# Binder substitutions against a bacteriophage CI repressor domain protein

The target is a bacteriophage CI repressor N-terminal domain-containing protein from Oleidesulfovibrio.

Target sequence: MTAAFERIMAELGIVTQTQLSKELGINQASVSIAKRSGDIPPRWLLTLLRKYHLNPDWVMTGLGPKFSVPADYAEAEVQTIRRPDFHLGF

Starting minibinder sequence: SRRELRRLLRNLKEAREEIRQAEKEGNTDQIRDIRDSLRRHLRRVRRSGETGPLARRILRRFRRLIRRAERFLRNN

Predicted complex (target, then binder):
């Protein structure tokens, strides 16, 4: 998935593999392996989601929304969701 | 956007220093990788339609760094 690697670099404005390794907190050998293989490690997707709110499906496919928008994000003013994992509970 | 272009400009400045260090070490693989990434970003900025002074500065810096990398690869 060479295109997925390119989407990550472009969206973060990252020019070099050293910059990517610093941004994701990973070693450069892992970056080189992913570039050659086209496989984006799941841990990278989680880091991108957490730091940049990038949708993993968009990163991998280029399709769908670029940013994750949790159901309760559109309802942020009310701070209430229908699912326990997005609700603080009480 | 302007924020994205400023981030890219900062990263280009860092990339220049990485190229300089890789030239000193003779690391042609690293220079080739950076050149290819620079070419991809240049293409992306051109497609974006950005035309302001910041975008022109960024395009100029991309071209300069790409030429520097290409010269090194020809001579090594």

Every structure and verdict here comes from computational prediction, with no experimental measurement behind it.

## 1. L8I

L8I, in the binder's first helix, is predicted to be damaging relative to its parent, the best design so far. Leucine rests against target G13, whereas the isoleucine design cannot be placed reliably on the target. Glycine lets a partner come close to the backbone, and isoleucine, branching nearer its own helix, may fit that spot poorly. The starting design remains the parent.

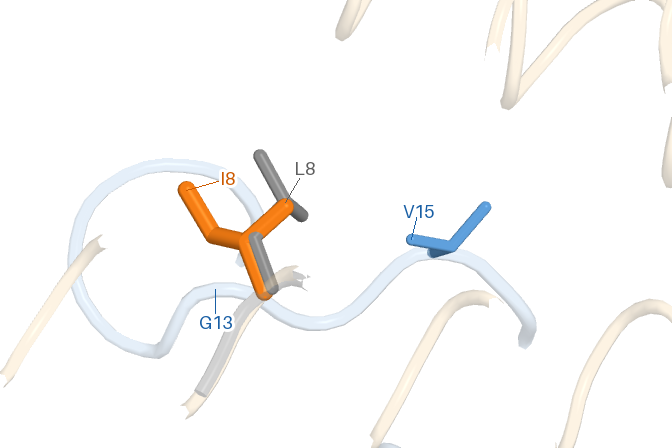
L8I near target G13 and V15, with the old side chain gray, the new one orange and target residues blue. Only one of the repeated predictions is pictured each time, with dashes for its possible hydrogen bonds; some don't hold up in repeat predictions, and the text doesn't count them.

## 2. S37E

With S37E, in the second helix, the modelled interface improves. Serine hydrogen-bonds to the backbone of target V15; glutamate gives up that bond but lies against both M9 and V15. Its extra methylene groups probably cover this hydrophobic patch better than serine can. This design becomes the parent.

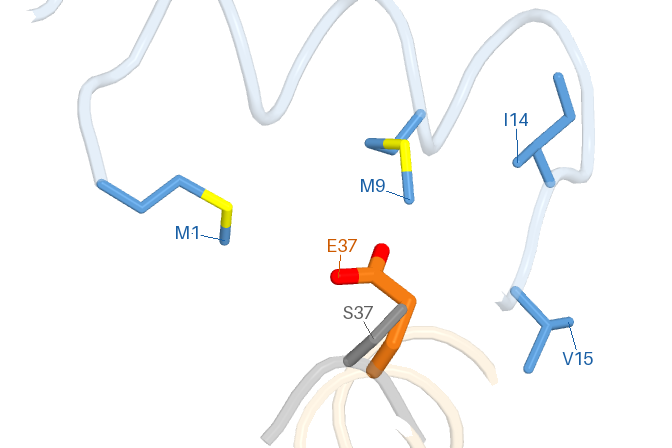
S37E with target M1, M9, I14 and V15.

## 3. E18M

E18M, in the first helix, comes out far behind in the prediction and is dropped. The parent's glutamate nestles against target T16 and T18 and hydrogen-bonds to both. With methionine, no dependable binding arrangement emerges. A largely nonpolar side chain is probably a poor substitute for a carboxylate beside these threonines.

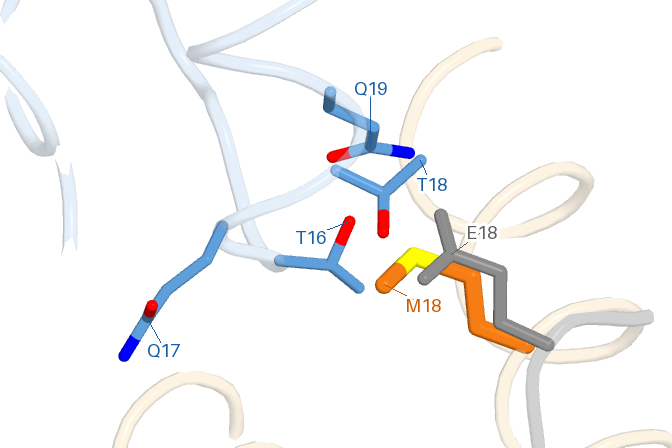
E18M laid onto the parent's pose, beside target T16, Q17, T18 and Q19.

## 4. R40H

Predicted affinity falls sharply with R40H, in the second helix. Arginine lies along target M1 and E6, while histidine touches and hydrogen-bonds to E6 but no longer reaches M1.

Elsewhere, binder E37 gains contact with target T16 and hydrogen bonds to Q17. However, binder E18 loses its bond to target T18, binder D33 its salt bridge to K35, and binder I34 its contact with T16. The new bonds apparently do not make up for this rearrangement, so R40 stays.

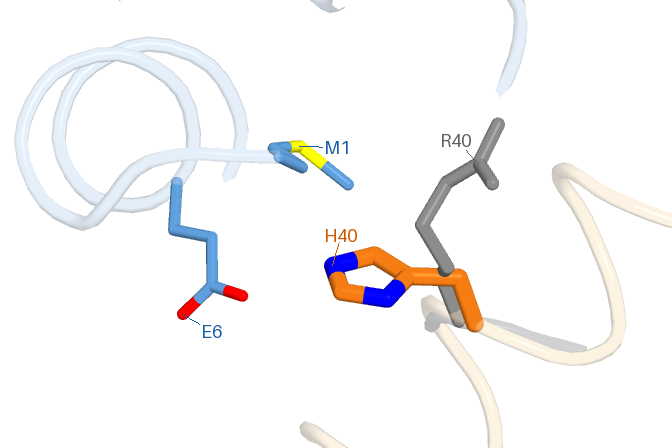
R40H near target M1 and E6, with the old binder laid onto the new pose.

## 5. R7M

R7M, in the first helix, is predicted to be tolerated, with essentially no change. Arginine donates a hydrogen bond to the backbone of target E11, and methionine instead leans on target L12. A hydrophobic contact seems to compensate for the polar one. With nothing gained, the parent keeps R7.

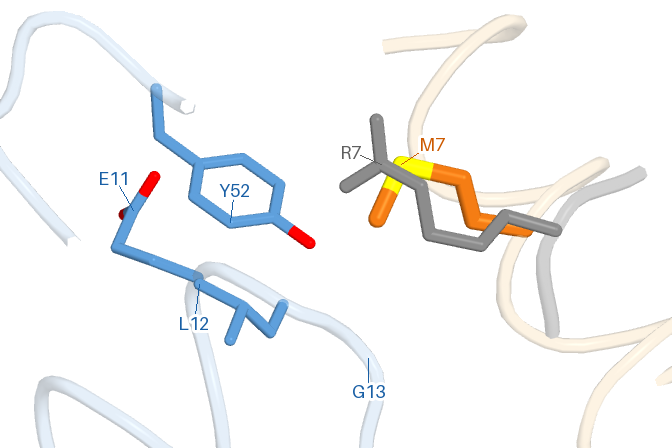
R7M among target E11, L12, G13 and Y52.

## 6. I34L

The modelled interface deteriorates severely with I34L, in the second helix. Isoleucine sits against target T16, but the leucine design has no trustworthy placement. The two side chains are isomers of similar hydrophobicity, which suggests that the position of the branch matters here. I34 is retained.

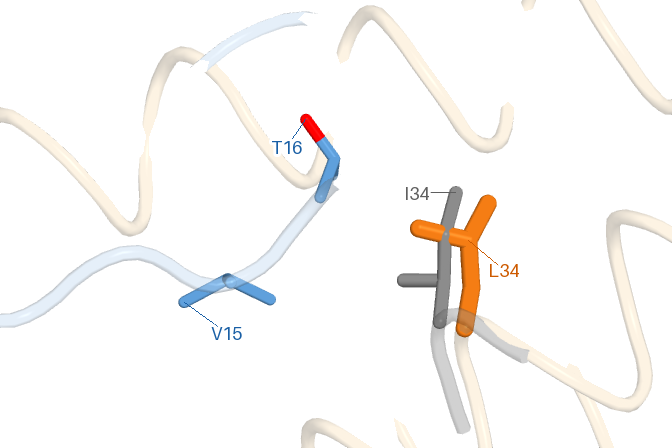
I34L laid onto the parent's pose, next to target V15 and T16.

## 7. D33Q

D33Q, also in the second helix, is expected to hurt. Aspartate forms a salt bridge with target K35, whereas neutral glutamine only grazes Q17 and K35. Loss of the charge pair is the likely cost, and the parent is unchanged.

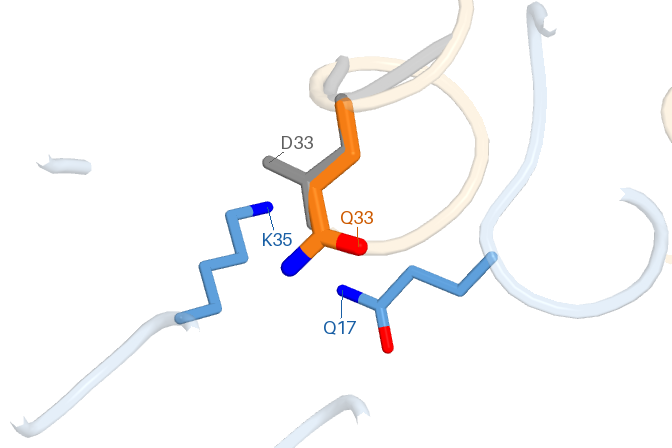
D33Q near target Q17 and K35, with the old binder laid onto the new pose.

## 8. I34Y/R40Y

I34Y/R40Y is predicted to be highly damaging and is discarded. In the parent, I34 meets target T16 and R40 meets target M1 and E6. With tyrosines at both second-helix positions, the prediction finds no convincing complex. Bulky rings may fit poorly at either site, but the paired change cannot show which is responsible.

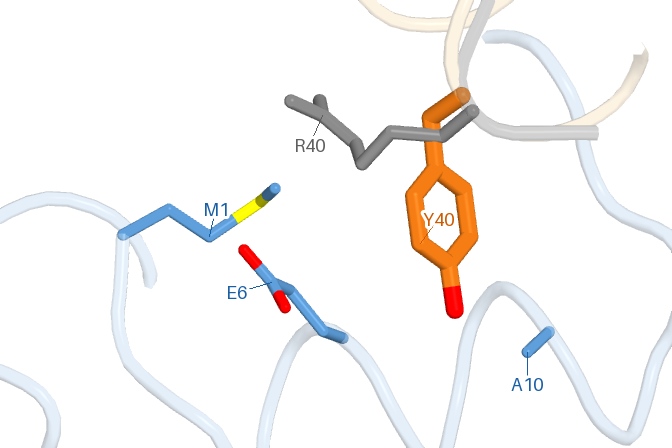
The R40Y part of the pair, laid onto the parent's pose near target M1, E6 and A10.

## 9. E18S

E18S comes out behind in the prediction. Glutamate's hydrogen bonds to target T16 and T18 disappear, and serine merely brushes T16, although binder H41 gains contact with target I14. Serine is polar but probably too short to span the gap to the threonines. The substitution is not kept.

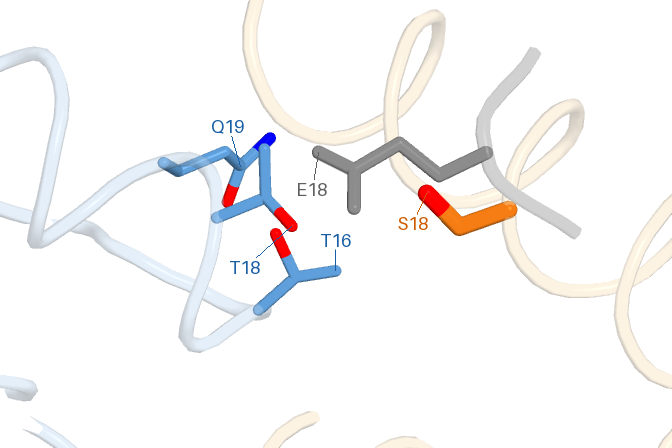
E18S facing target T16, T18 and Q19.

## 10. E18Q

With E18Q, predicted affinity falls. Glutamine touches and hydrogen-bonds to target T16 and T18 just as glutamate does, so the contacts alone do not explain the decline. A charged carboxylate may accept stronger hydrogen bonds than a neutral amide, which would also fit the methionine and serine results. The parent keeps E18.

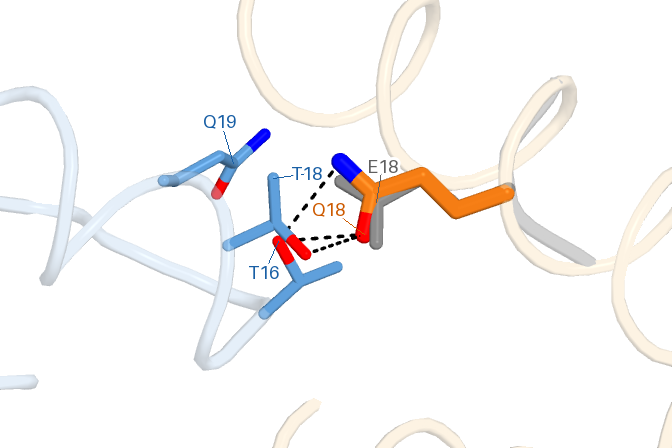
E18Q beside target T16, T18 and Q19, with the old binder laid onto the new pose.

## 11. R40F

R40F is expected to hurt. Phenylalanine preserves arginine's contacts with target M1 and E6, but other positions change. Binder E37 leaves target M9 and V15 for contact with T16 and a salt bridge to K35. Binder N11 gains contact with target V15, and binder E18 loses its hydrogen bond to T18.

That bond also disappears with R40H, suggesting that a ring at position 40 disturbs the wider fit. Arginine's flexibility and its positive charge near target E6 may both matter, and it is retained.

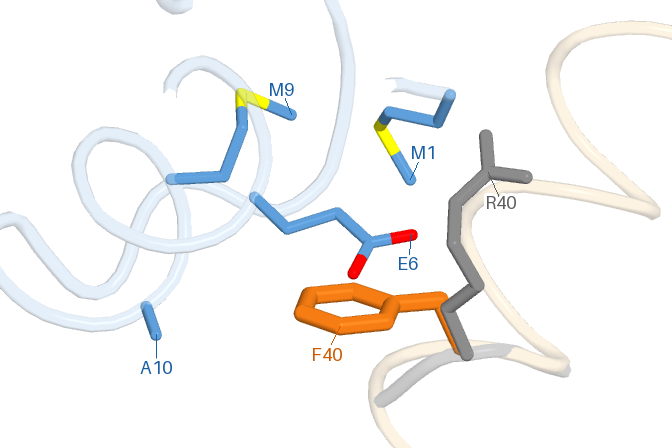
R40F near target M1, E6, M9 and A10, with the old binder laid onto the new pose.

## 12. H41Y

H41Y, in the second helix, makes the modelled interface deteriorate greatly. Histidine touches target A10, G13 and V15 and hydrogen-bonds to the backbone of I14. Tyrosine contacts I14 and V15 without that bond, and the binder settles in a different position.

Binder E37 gains a hydrogen bond to target Q17, but binder L8 parts from G13, binder E18 loses its bond to T18, and the salt bridge from binder D33 to target K35 breaks. The larger ring probably cannot sit as snugly against this loop, so H41 stays.

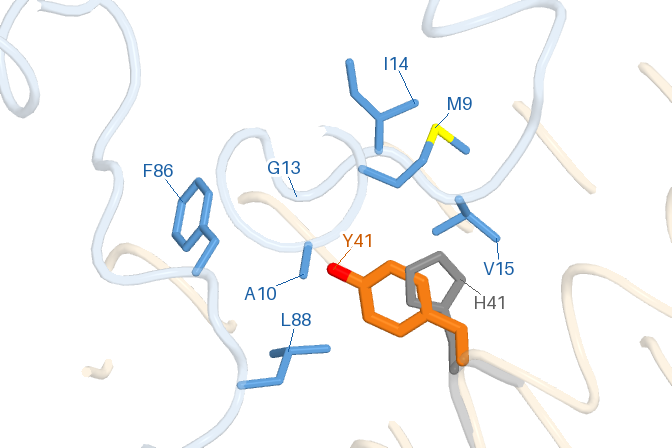
H41Y near target A10, G13, I14 and V15, with the old binder laid onto the new pose.

## 13. A15H

A15H, in the first helix, is predicted to be very damaging and is not adopted. Alanine's methyl group meets target V15, while the histidine design yields no reliable docked structure. There may simply be too little room for a ring where the helix approaches the target's loop.

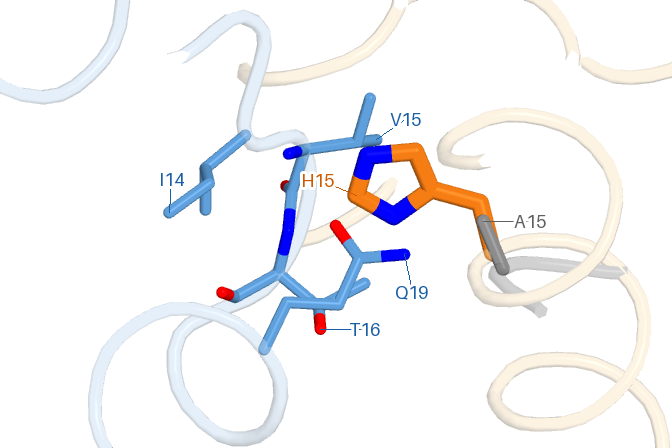
A15H laid onto the parent's pose, near target I14, V15, T16 and Q19.

## 14. A15E

Predicted affinity falls steeply with A15E. Once alanine's contact with target V15 is disturbed, the binder's placement again becomes uncertain. Glutamate and histidine differ in charge and shape, but both are larger and more polar than alanine, so the site probably needs a small nonpolar residue. A15 remains.

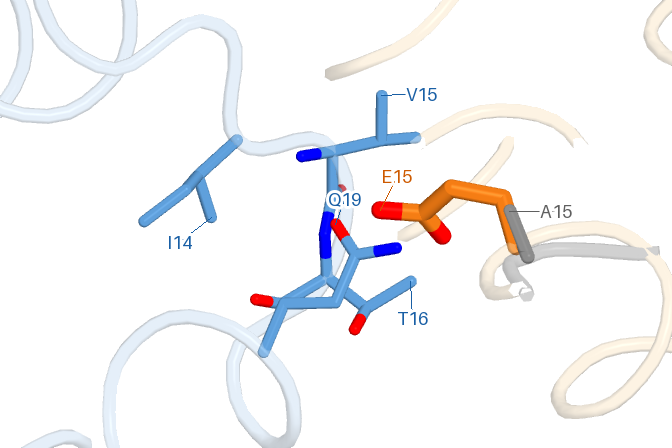
A15E laid onto the parent's pose, alongside target I14, V15, T16 and Q19.

## 15. E4K/L38V

E4K/L38V comes out far ahead in the prediction. In the first helix, glutamate at position 4 sits near the like charge of target E11. Lysine turns this into a salt bridge, although it lies close to the positive K66 of the target. In the second helix, L38 rests against target V15, which the shorter valine scarcely reaches.

Replacing repulsion with attraction is a plausible source of the gain, and valine might also ease crowding. Neither substitution is tested alone, so the credit belongs to the pair. Both enter the new parent.

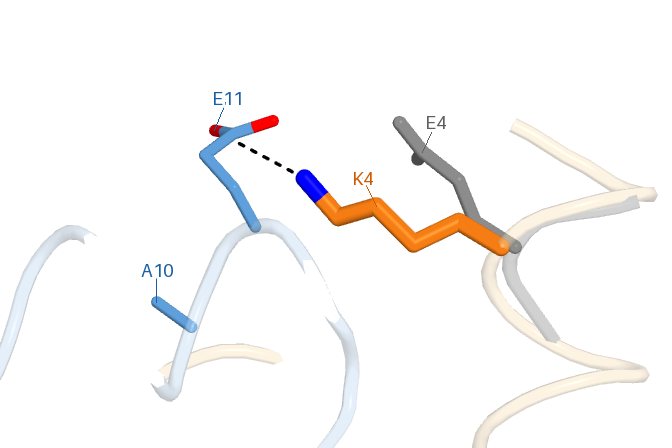
The E4K part of the pair near target A10 and E11, with the old binder laid onto the new pose.

## 16. R3E

R3E, near the start of the first helix, leaves predicted affinity about the same. Arginine hydrogen-bonds to the backbone of target E75, and glutamate touches target Q79 instead. Tolerance of a charge reversal suggests that this position contributes little or that the contacts are interchangeable. R3 is kept.

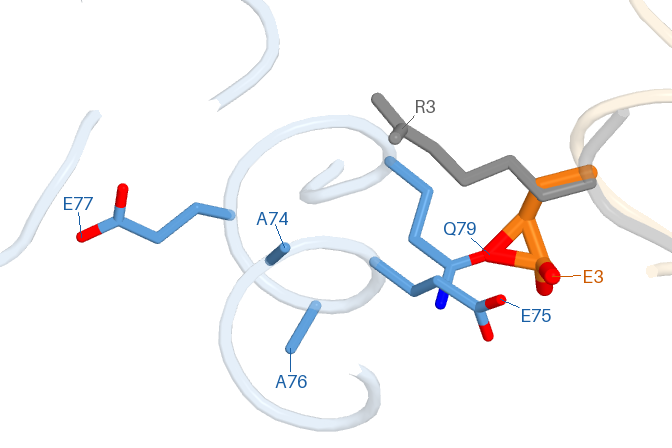
R3E beside target A74, E75, A76, E77 and Q79.

## 17. F62A

F62A, in the third helix, is predicted to be advantageous. Neither phenylalanine nor alanine makes a persistent contact with the target, so the contacts offer no explanation. Removing the ring might alter how the binder's own helices fit together, but that is conjecture. The substitution is carried forward.

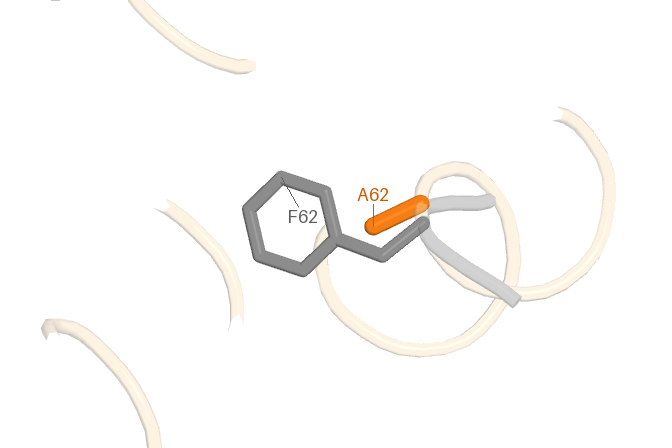
F62A, with no target residue close enough to be drawn.

## 18. N11R

N11R, in the first helix, is expected to hurt badly. The parent's asparagine hydrogen-bonds to the backbone of target G13 and lies against target Q19, which also bonds to the binder's backbone at this position. The arginine design has no credible bound arrangement. Its long, charged side chain probably cannot reproduce these close-range interactions, and N11 stays.

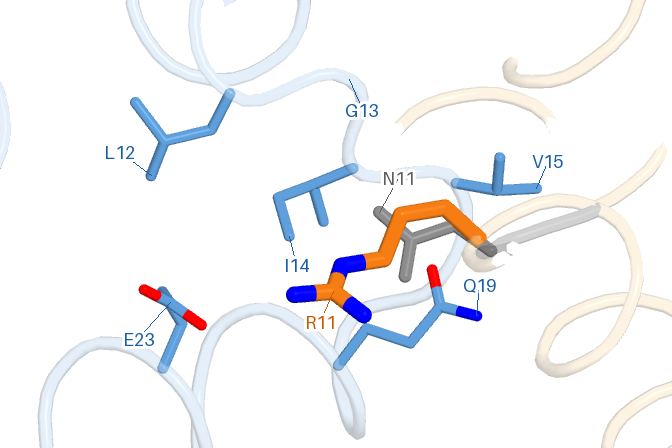
N11R laid onto the parent's pose, near target G13, I14, V15 and Q19.

## What the predictions favor against this target

The best design comes from step 17 and carries E4K/S37E/L38V/F62A. It finishes far ahead of the starting design in the prediction, and its interface is modelled with confidence.

Final sequence: SRRKLRRLLRNLKEAREEIRQAEKEGNTDQIRDIRDEVRRHLRRVRRSGETGPLARRILRRARRLIRRAERFLRNN

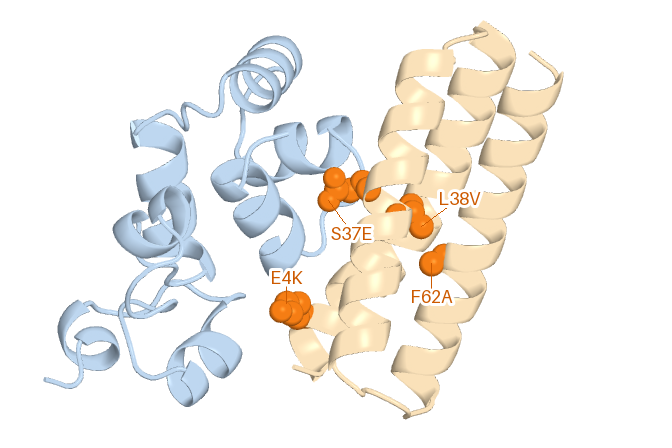
The final complex, with the target pale blue, the binder pale orange and side chains that differ from the start shown as orange spheres.

The predictions favor a close fit of the binder's first two helices around the target's loop from G13 to T16. On the binder, that means leucine at 8 against G13, alanine at 15 against V15 and isoleucine at 34 against T16. Compact polar side chains, N11 and H41, supply hydrogen bonds to the loop's backbone.

Around this center, the favored binder has glutamate at 18 for target T16 and T18, glutamate at 37 reaching M9 and V15, and arginine at 40 along M1 and E6. Aspartate is preferred to glutamine at 33, although its salt bridge to target K35 is not among the final contacts. Lysine at 4, opposite target E11, is favored together with valine at 38, and alanine at 62 helps for reasons that remain unclear. Binder positions 3 and 7 each tolerate the alternative tried.

The changes to avoid, according to the predictions, are larger side chains at binder positions 11, 15 and 41, rings at 40, and removal of the carboxylate at 18 or 33. Even exchanging leucine and isoleucine at 8 or 34 is unfavorable, suggesting that shape matters as much as hydrophobicity along this loop.